A binder for this site had to satisfy two kinds of chemistry at once. The target, a 4Fe-4S ferredoxin-type domain-containing protein from Terrisporobacter sp., presented aliphatic and aromatic side chains interspersed with charged ones. Covering nonpolar surface releases water and generally helps, whereas burying a charge without a partner is costly. Nothing here was measured experimentally: all structures and binding effects were computational predictions.

Target sequence: MINNKELTYEDELKIEKIRKDLSGNFCRRCEYCLPCPKSINIPQNFLLEGYYTRYNLKEWALERYESLGDAKASKCIECGICEEKCPYNLPIRSMLKNVCEKLENR

Starting binder, an 84-residue minibinder: QSLMDILFEFANSKDPKERLRLIRKTYREHIKDASPEKVADEIIKEGKKFKEDELFEMMDAVKLLLGDRISQKEMARILKRVLQ

Folding the sequences together gives this model.
Amino acid sequence: MINNKELTYEDELKIEKIRKDLSGNFCRRCEYCLPCPKSINIPQNFLLEGYYTRYNLKEWALERYESLGDAKASKCIECGICEEKCPYNLPIRSMLKNVCEKLENR
Amino acid sequence: QSLMDILFEFANSKDPKERLRLIRKTYREHIKDASPEKVADEIIKEGKKFKEDELFEMMDAVKLLLGDRISQKEMARILKRVLQ
Repeated sequence: MINNKELTYEDELKIEKIRKDLSGNFCRRCEYCLPCPKSINIPQNFLLEGYYTRYNLKEWALERYESLGDAKASKCIECGICEEKCPYNLPIRSMLKNVCEKLENR
Repeated sequence: QSLMDILFEFANSKDPKERLRLIRKTYREHIKDASPEKVADEIIKEGKKFKEDELFEMMDAVKLLLGDRISQKEMARILKRVLQ
């Protein structure tokens, strides 16, 4: 019977590539990394960098980034506590450095 | 089940097998045979009920699912209309 004919082999290859591209270093906004000792709002920093870089919503993202105040990625002291707590093993310290590079350092 | 509802489940799923199932379902039911314009209209119509953090991964998934059939500039335009 015809159950899977809607998806070709090529479709399945595309879908697997999409799954791979969407896996890994995506913050799930679960907040298990919080509280940060420096009060960084880690999930929000990642969200704003994504909107800034990937969706070119630069003014929108920068406005919200500035309103973070002391919760910005630039306050990171690289203690690593957040990475110990993250259930997805995200490289949060390097991701926060990328946020600073994109949103504060130019 | 609507495009945006399936994508919302995807964004909130932690299980890799469930995430794969949801992406396959999204592609089969809403992407493969739909025009990019129809997909965009669905997003603009239904997207306002979701928070900006929920929308981020959902829109990433749509861009990848449509591939070359939609530009990143057009995806950004759609997202801007949803977020107003």

The starting design laid helix 2 across target Leu7, Ile15 and Leu22, while helices 4 and 5 met the region around target Tyr51, Tyr55 and Trp60. Each trial was compared with the parent, the best design up to that point.

Under Ala11→Gly/Arg28→Leu/Leu65→Gln/Ala76→Tyr, the first trial, predicted affinity fell steeply. In the parent, binder Ala11 had grazed target Arg29, while binder Arg28, Leu65 and Ala76 had rested against target Leu7, Ile18 and Tyr55, respectively. The variant could not be placed reliably, so its contacts were unknown. Glycine can loosen a helix, glutamine makes a nonpolar contact polar, and tyrosine needs far more room than alanine; any of these might have contributed.

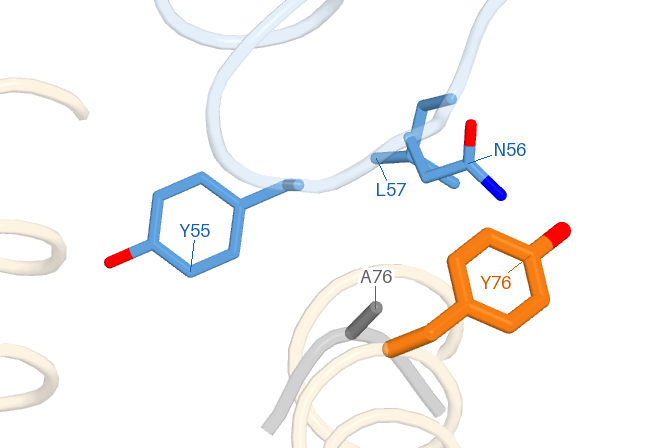
Ala76→Tyr near target Tyr55, Asn56 and Leu57, with the variant laid onto the parent's pose; the old side chain is gray, the new one orange and target residues blue. The close-ups each come from a single predicted structure, whose polar contacts are dashed; the text follows the consensus of the predictions, so the two can differ.

Given Leu20→Lys/Leu64→Arg/Ala76→Ser, the binder was expected to bind better. Binder Lys20 kept the leucine's contact with target Arg19 and added a salt bridge to target Glu16. Binder Arg64 likewise stayed against target Ile18, Asp21 and Leu22 while pairing with the charge of Asp21, and binder Ser76 remained beside target Tyr55. Long basic side chains can supply both a hydrocarbon stem and a charged tip, a plausible but unisolated source of the gain. This variant became the parent.

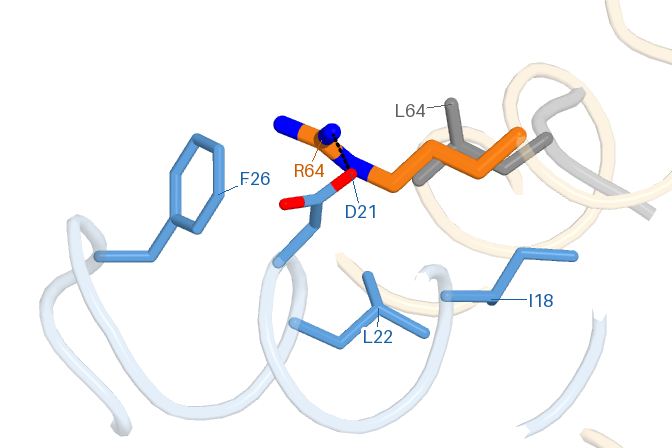
Leu64→Arg with target Ile18, Asp21, Leu22 and Phe26.

Following Asp53→Tyr/Arg64→Ile/Leu65→Met/Ser76→Phe, the target was predicted to be bound less well than by the parent. Binder Tyr53 still touched target Arg29 but lacked the aspartate's salt bridge and its contact with target Leu47. Binder Ile64 gave up the charge pair with target Asp21, and binder Met65 stayed on target Ile18. Binder Phe76 met target Leu57 and Trp60 instead of Tyr55. The added nonpolar surface apparently did not repay the lost electrostatics.

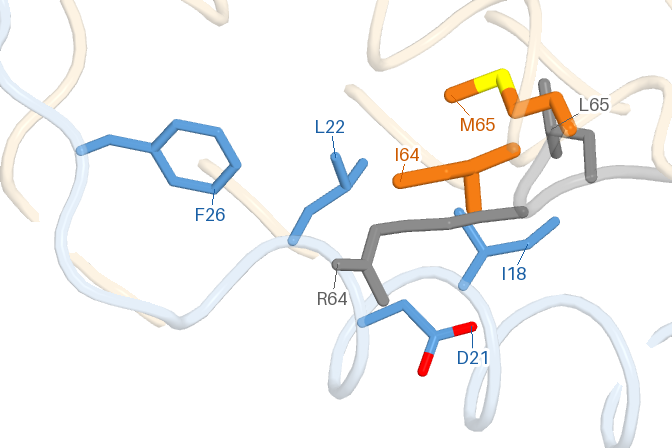
Arg64→Ile and Leu65→Met with target Ile18, Asp21, Leu22 and Phe26.

For Lys14→Leu/Arg19→Val/Lys32→Leu, the computed effect on binding was unfavorable. Binder Leu14 settled against target Tyr88, which the lysine had only brushed, and binder Val19 removed a positive charge from beside target Arg28. Both looked reasonable, but binder Leu32 lost the salt bridge to target Asp11 and lay against target Lys5 instead. That loss may have outweighed the rest.

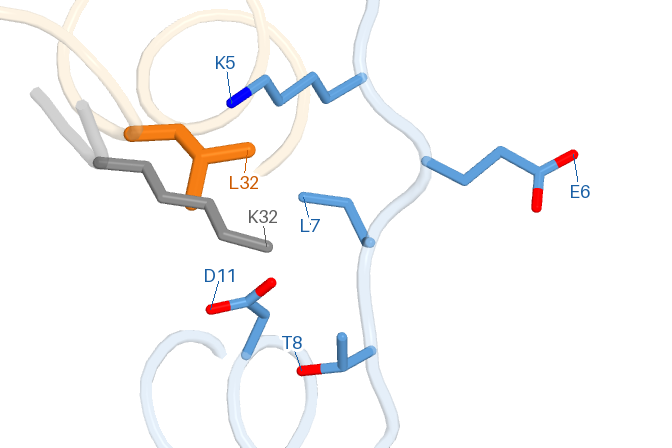
Lys32→Leu with target Lys5, Glu6, Leu7, Thr8 and Asp11.

Under Ile23→Leu/Arg24→Glu/Phe56→Trp/Ser76→Ala, modelled affinity moved downward. Binder Glu24 ended the salt bridge with target Glu12, putting an acid where a base had been complementary. Binder Trp56 reached target Phe26 and Arg29 but left Tyr51 and Tyr55, as though the larger ring needed a different seat. Binder residue 23 shifted from target Leu22 to Ile15, Ile18 and Arg19, and binder residue 76 from target Tyr55 to Leu57. The blame could not be apportioned.

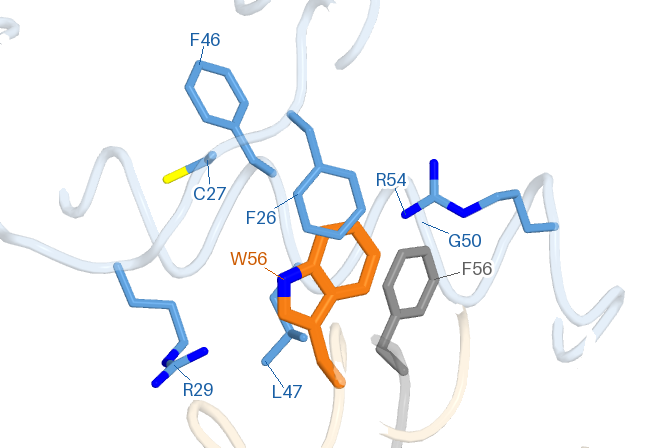
Phe56→Trp with target Phe26, Arg29, Leu47, Gly50 and Arg54.

Given Gln72→Lys, the binder would likely have bound about as well as before. The glutamine had leaned on target Arg54. The lysine kept that contact, touched target Tyr55 and hydrogen-bonded to the backbone of target Thr53, while binder Ser76 lost touch with Tyr55. These exchanges seemed to cancel, and the parent was retained.

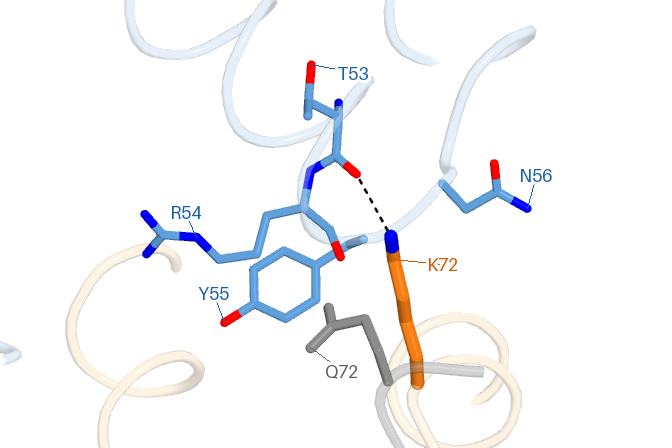
Gln72→Lys with target Thr53, Arg54, Tyr55 and Asn56.

Following Phe56→Ile, the target was predicted to be bound better than by the parent. The isoleucine kept contact with target Leu47, Gly50, Tyr51 and Tyr55, although the contact with Arg54 and a backbone hydrogen bond to Tyr51 disappeared. Nearby, binder Met59 regained its contact with target Tyr55, and binder Asp60 a hydrogen bond to it. A more compact side chain probably let helix 4 sit better, a reading also consistent with the tryptophan variant. Ile56 was carried forward.

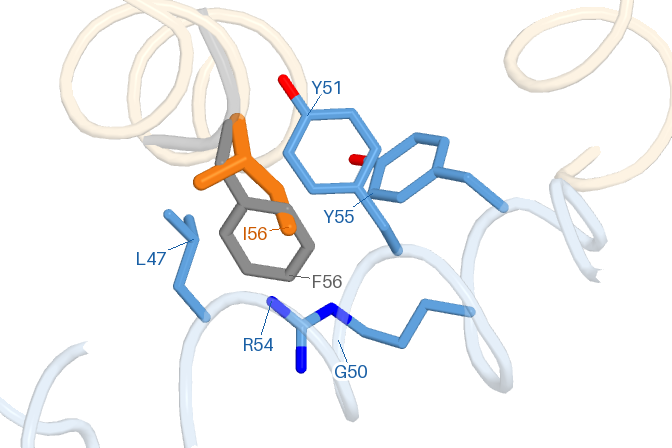
Phe56→Ile with target Leu47, Gly50, Tyr51, Arg54 and Tyr55.

For Leu55→Gly, the computed effect was strongly unfavorable. Binder Leu55 had made only glancing contact with target Tyr51, yet without it no dependable complex emerged. So small a contact hardly explained the result. More likely, the leucine supported the binder's own fold, and flexible glycine destabilized helix 4.

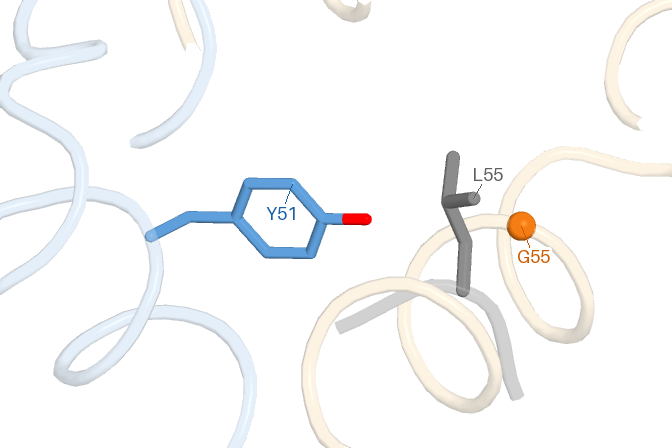
Leu55→Gly near target Tyr51, with the variant laid onto the parent's pose.

Under Asp53→Ala, predicted affinity dropped sharply. Binder Asp53 had engaged target Arg29 through a salt bridge and a backbone hydrogen bond, and had also touched target Leu47. Alanine kept only a simple contact with Arg29, and new contacts from binder Ala11 and Lys14 did not compensate. Together with the earlier tyrosine variant, this suggested that the position needed its carboxylate.

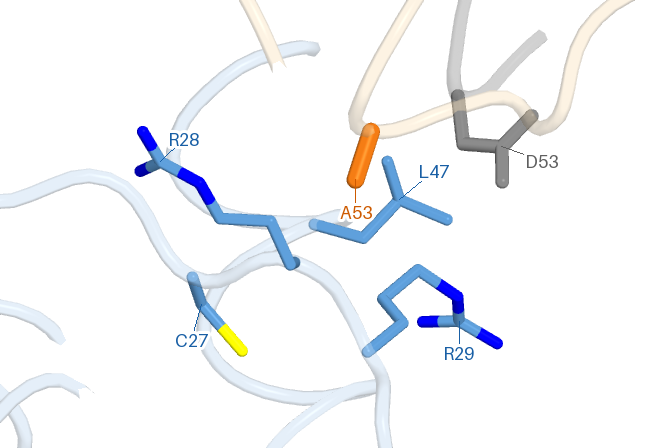
Asp53→Ala with target Cys27, Arg28, Arg29 and Leu47.

Given Glu57→Ala, the binder was expected to bind much worse. Binder Glu57, one helical turn from Asp53, had also formed a salt bridge with target Arg29, which the alanine scarcely reached. Binder Met59 and Asp60 lost interactions with target Tyr55 as well. The two acids therefore seemed to hold the arginine jointly, with neither sufficient alone.

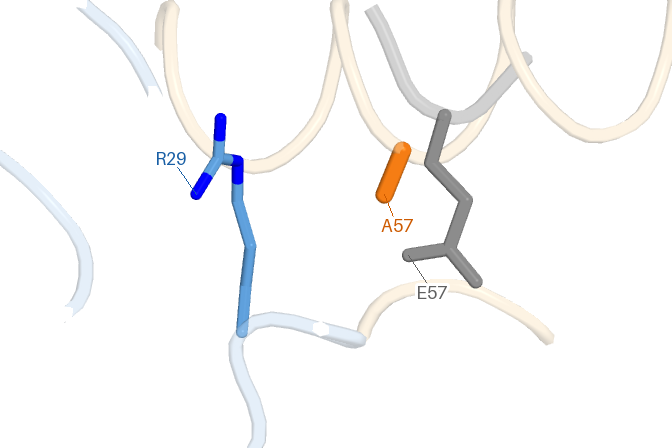
Glu57→Ala with target Arg29.

Following Lys80→Leu, modelled binding was far weaker than the parent's. Both side chains lay against target Leu57, so the local contacts offered no explanation. Farther away, binder Ile23 left target Ile18, and binder Glu52 left target Trp60 while gaining a hydrogen bond to Tyr51. A nonpolar neighbor was evidently no guarantee that a nonpolar replacement would help.

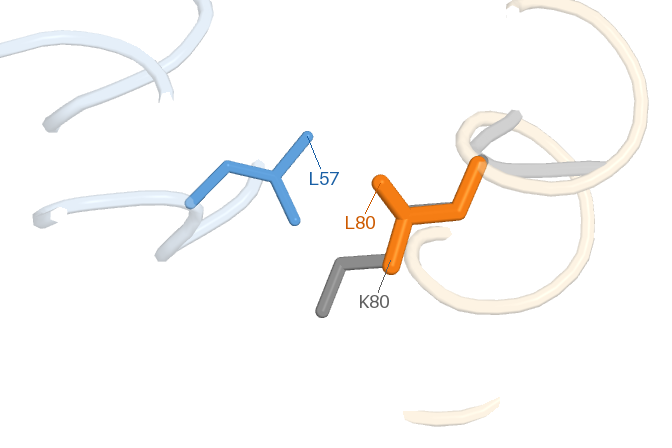
Lys80→Leu with target Leu57, the old binder laid onto the new pose.

For Glu54→Asp, the predicted effect was again a large loss. Binder Glu54 had been at the fringe of target Arg29, and the shorter aspartate actually formed a salt bridge with it, while binder Asp53 lost contact with target Leu47. Aspartate's lower helix propensity, or a disturbance of the neighboring acids, might have been responsible, but the contacts did not settle the matter.

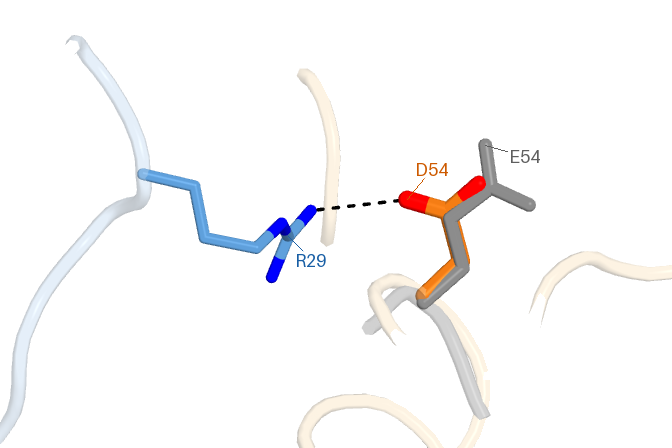
Glu54→Asp with target Arg29.

Under Arg28→Lys/Glu52→Ile/Met59→Leu/Leu79→Ile, computed affinity moved far downward. The conservative replacements at binder positions 28, 59 and 79 kept their partners. Binder Ile52 touched target Leu47 and Trp60 but lacked the glutamate's salt bridge to target Arg64. The bridges from binder Glu57 to target Arg29 and from binder Asp60 to target Arg54 also vanished, so the damage may have come from a wider loss of charge pairing.

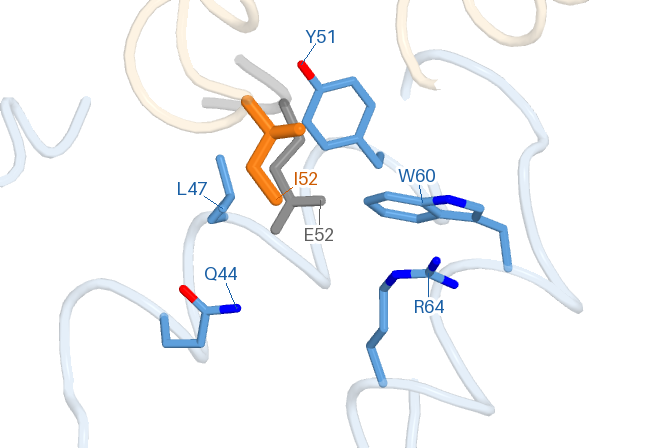
Glu52→Ile with target Gln44, Leu47, Tyr51, Trp60 and Arg64.

Given Asn12→His/Glu52→Leu/Leu55→Ile, the binder would likely have bound far worse. In the parent, binder Asn12 and Leu55 had only skimmed target Arg29 and Tyr51, respectively, whereas binder Glu52 had met target Tyr51, Trp60 and Arg64. No trustworthy arrangement was found for the variant. Losing the acid or putting a β-branched residue at position 55 could have mattered, but neither was tested alone.

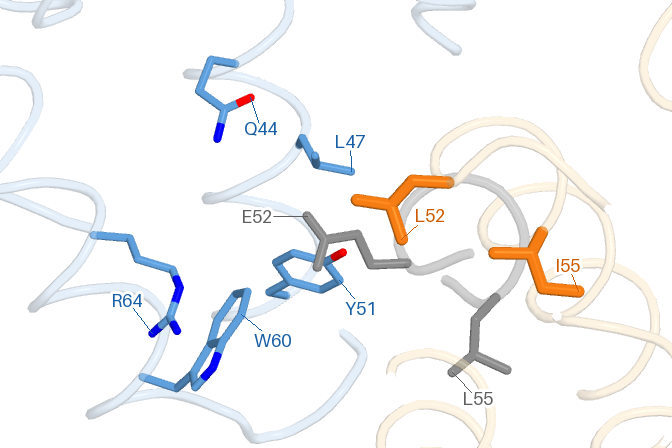
Glu52→Leu and Leu55→Ile with target Gln44, Leu47, Tyr51, Trp60 and Arg64.

Following Ala61→Leu, the target was predicted to be held more tightly than by the parent. Binder Ala61 had hardly reached target Leu22, whereas the leucine lay directly against it, even as binder Ile23 withdrew from that residue. The larger side chain presumably filled a nonpolar gap, and leucine is also well suited to a helix. This variant became the parent.

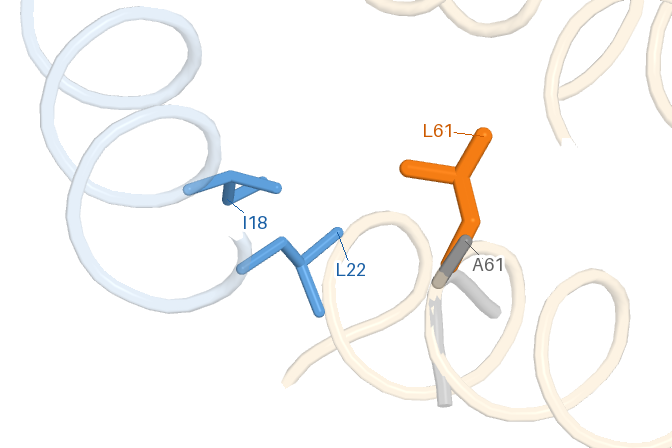
Ala61→Leu with target Ile18 and Leu22.

For Arg19→Gln/Glu52→Tyr/Arg64→His/Gln72→Trp, the computed effect was favorable. Binder Gln19 replaced a like-charge approach to target Arg28 with hydrogen bonds to target Arg28 and Tyr88. Binder Tyr52 gave up the salt bridge to target Arg64 but spread across target Leu47, Leu48, Tyr51, Trp60 and Arg64, and hydrogen-bonded to Gln44. Its broad ring and polar tip may have offered what isoleucine and leucine could not.

Binder Arg64 was by then no longer paired with target Asp21, and its histidine replacement added target Phe26 to the Ile18 and Leu22 contacts. Binder Trp72 traded a hydrogen bond to the backbone of target Arg54 for packing against Arg54 and Tyr55. The four mutations were kept together, and none could be credited individually.

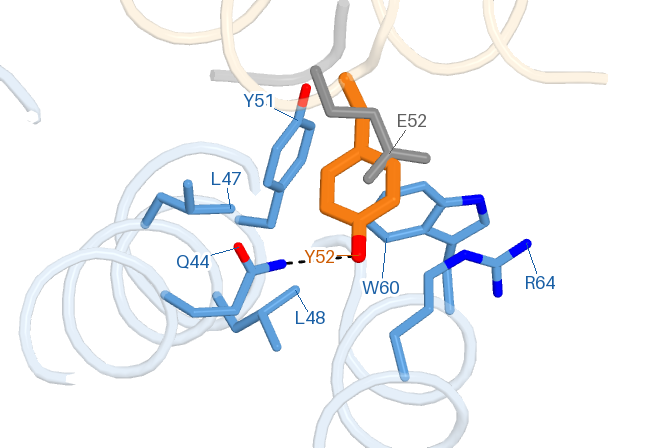
Glu52→Tyr with target Gln44, Leu47, Leu48, Tyr51, Trp60 and Arg64.

This last variant was the best overall, with a confidently modelled interface and predicted binding far better than the starting design's. It carried Gln19, Lys20, Tyr52, Ile56, Leu61, His64, Trp72 and Ser76.

Final sequence: QSLMDILFEFANSKDPKEQKRLIRKTYREHIKDASPEKVADEIIKEGKKFKYDELIEMMDLVKHLLGDRISWKEMSRILKRVLQ

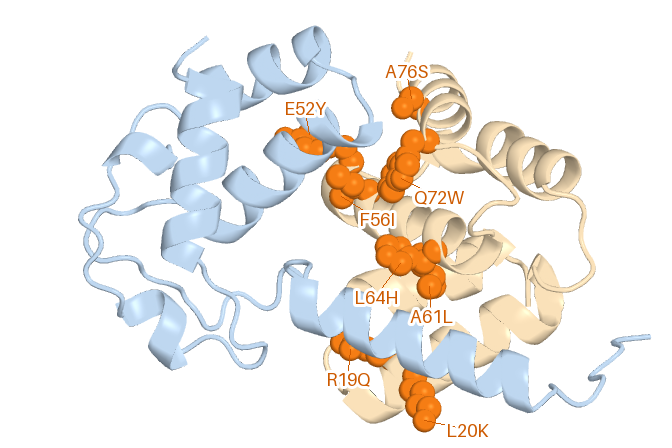
The whole final complex, with the target pale blue, the binder pale orange and side chains that differ from the start shown as orange spheres.

The predictions favored an interface carried largely by binder helix 4. The clearest preferences, from single mutations, were for acids at binder positions 53 and 57 facing target Arg29, compact isoleucine at 56 among target Leu47, Tyr51 and Tyr55, and leucine rather than alanine at 61. The last came with a caution, since its contact with target Leu22 was not evident in the final model. Binder Glu54, Leu55 and Lys80 were best left alone, for reasons their contacts did not reveal.

With less certainty, the predictions favored basic residues at binder positions 20, 24 and 32, opposite target Glu16, Glu12 and Asp11, and neutral, polar glutamine at 19 beside target Arg28. Aromatic rings appeared to suit binder positions 52, 64 and 72, near target Trp60, Phe26 and Tyr55, respectively, while position 76 fared best with small serine. They disfavored glycine within helices, bulky rings at 56 or 76, and exchanging a paired charge for a purely nonpolar side chain.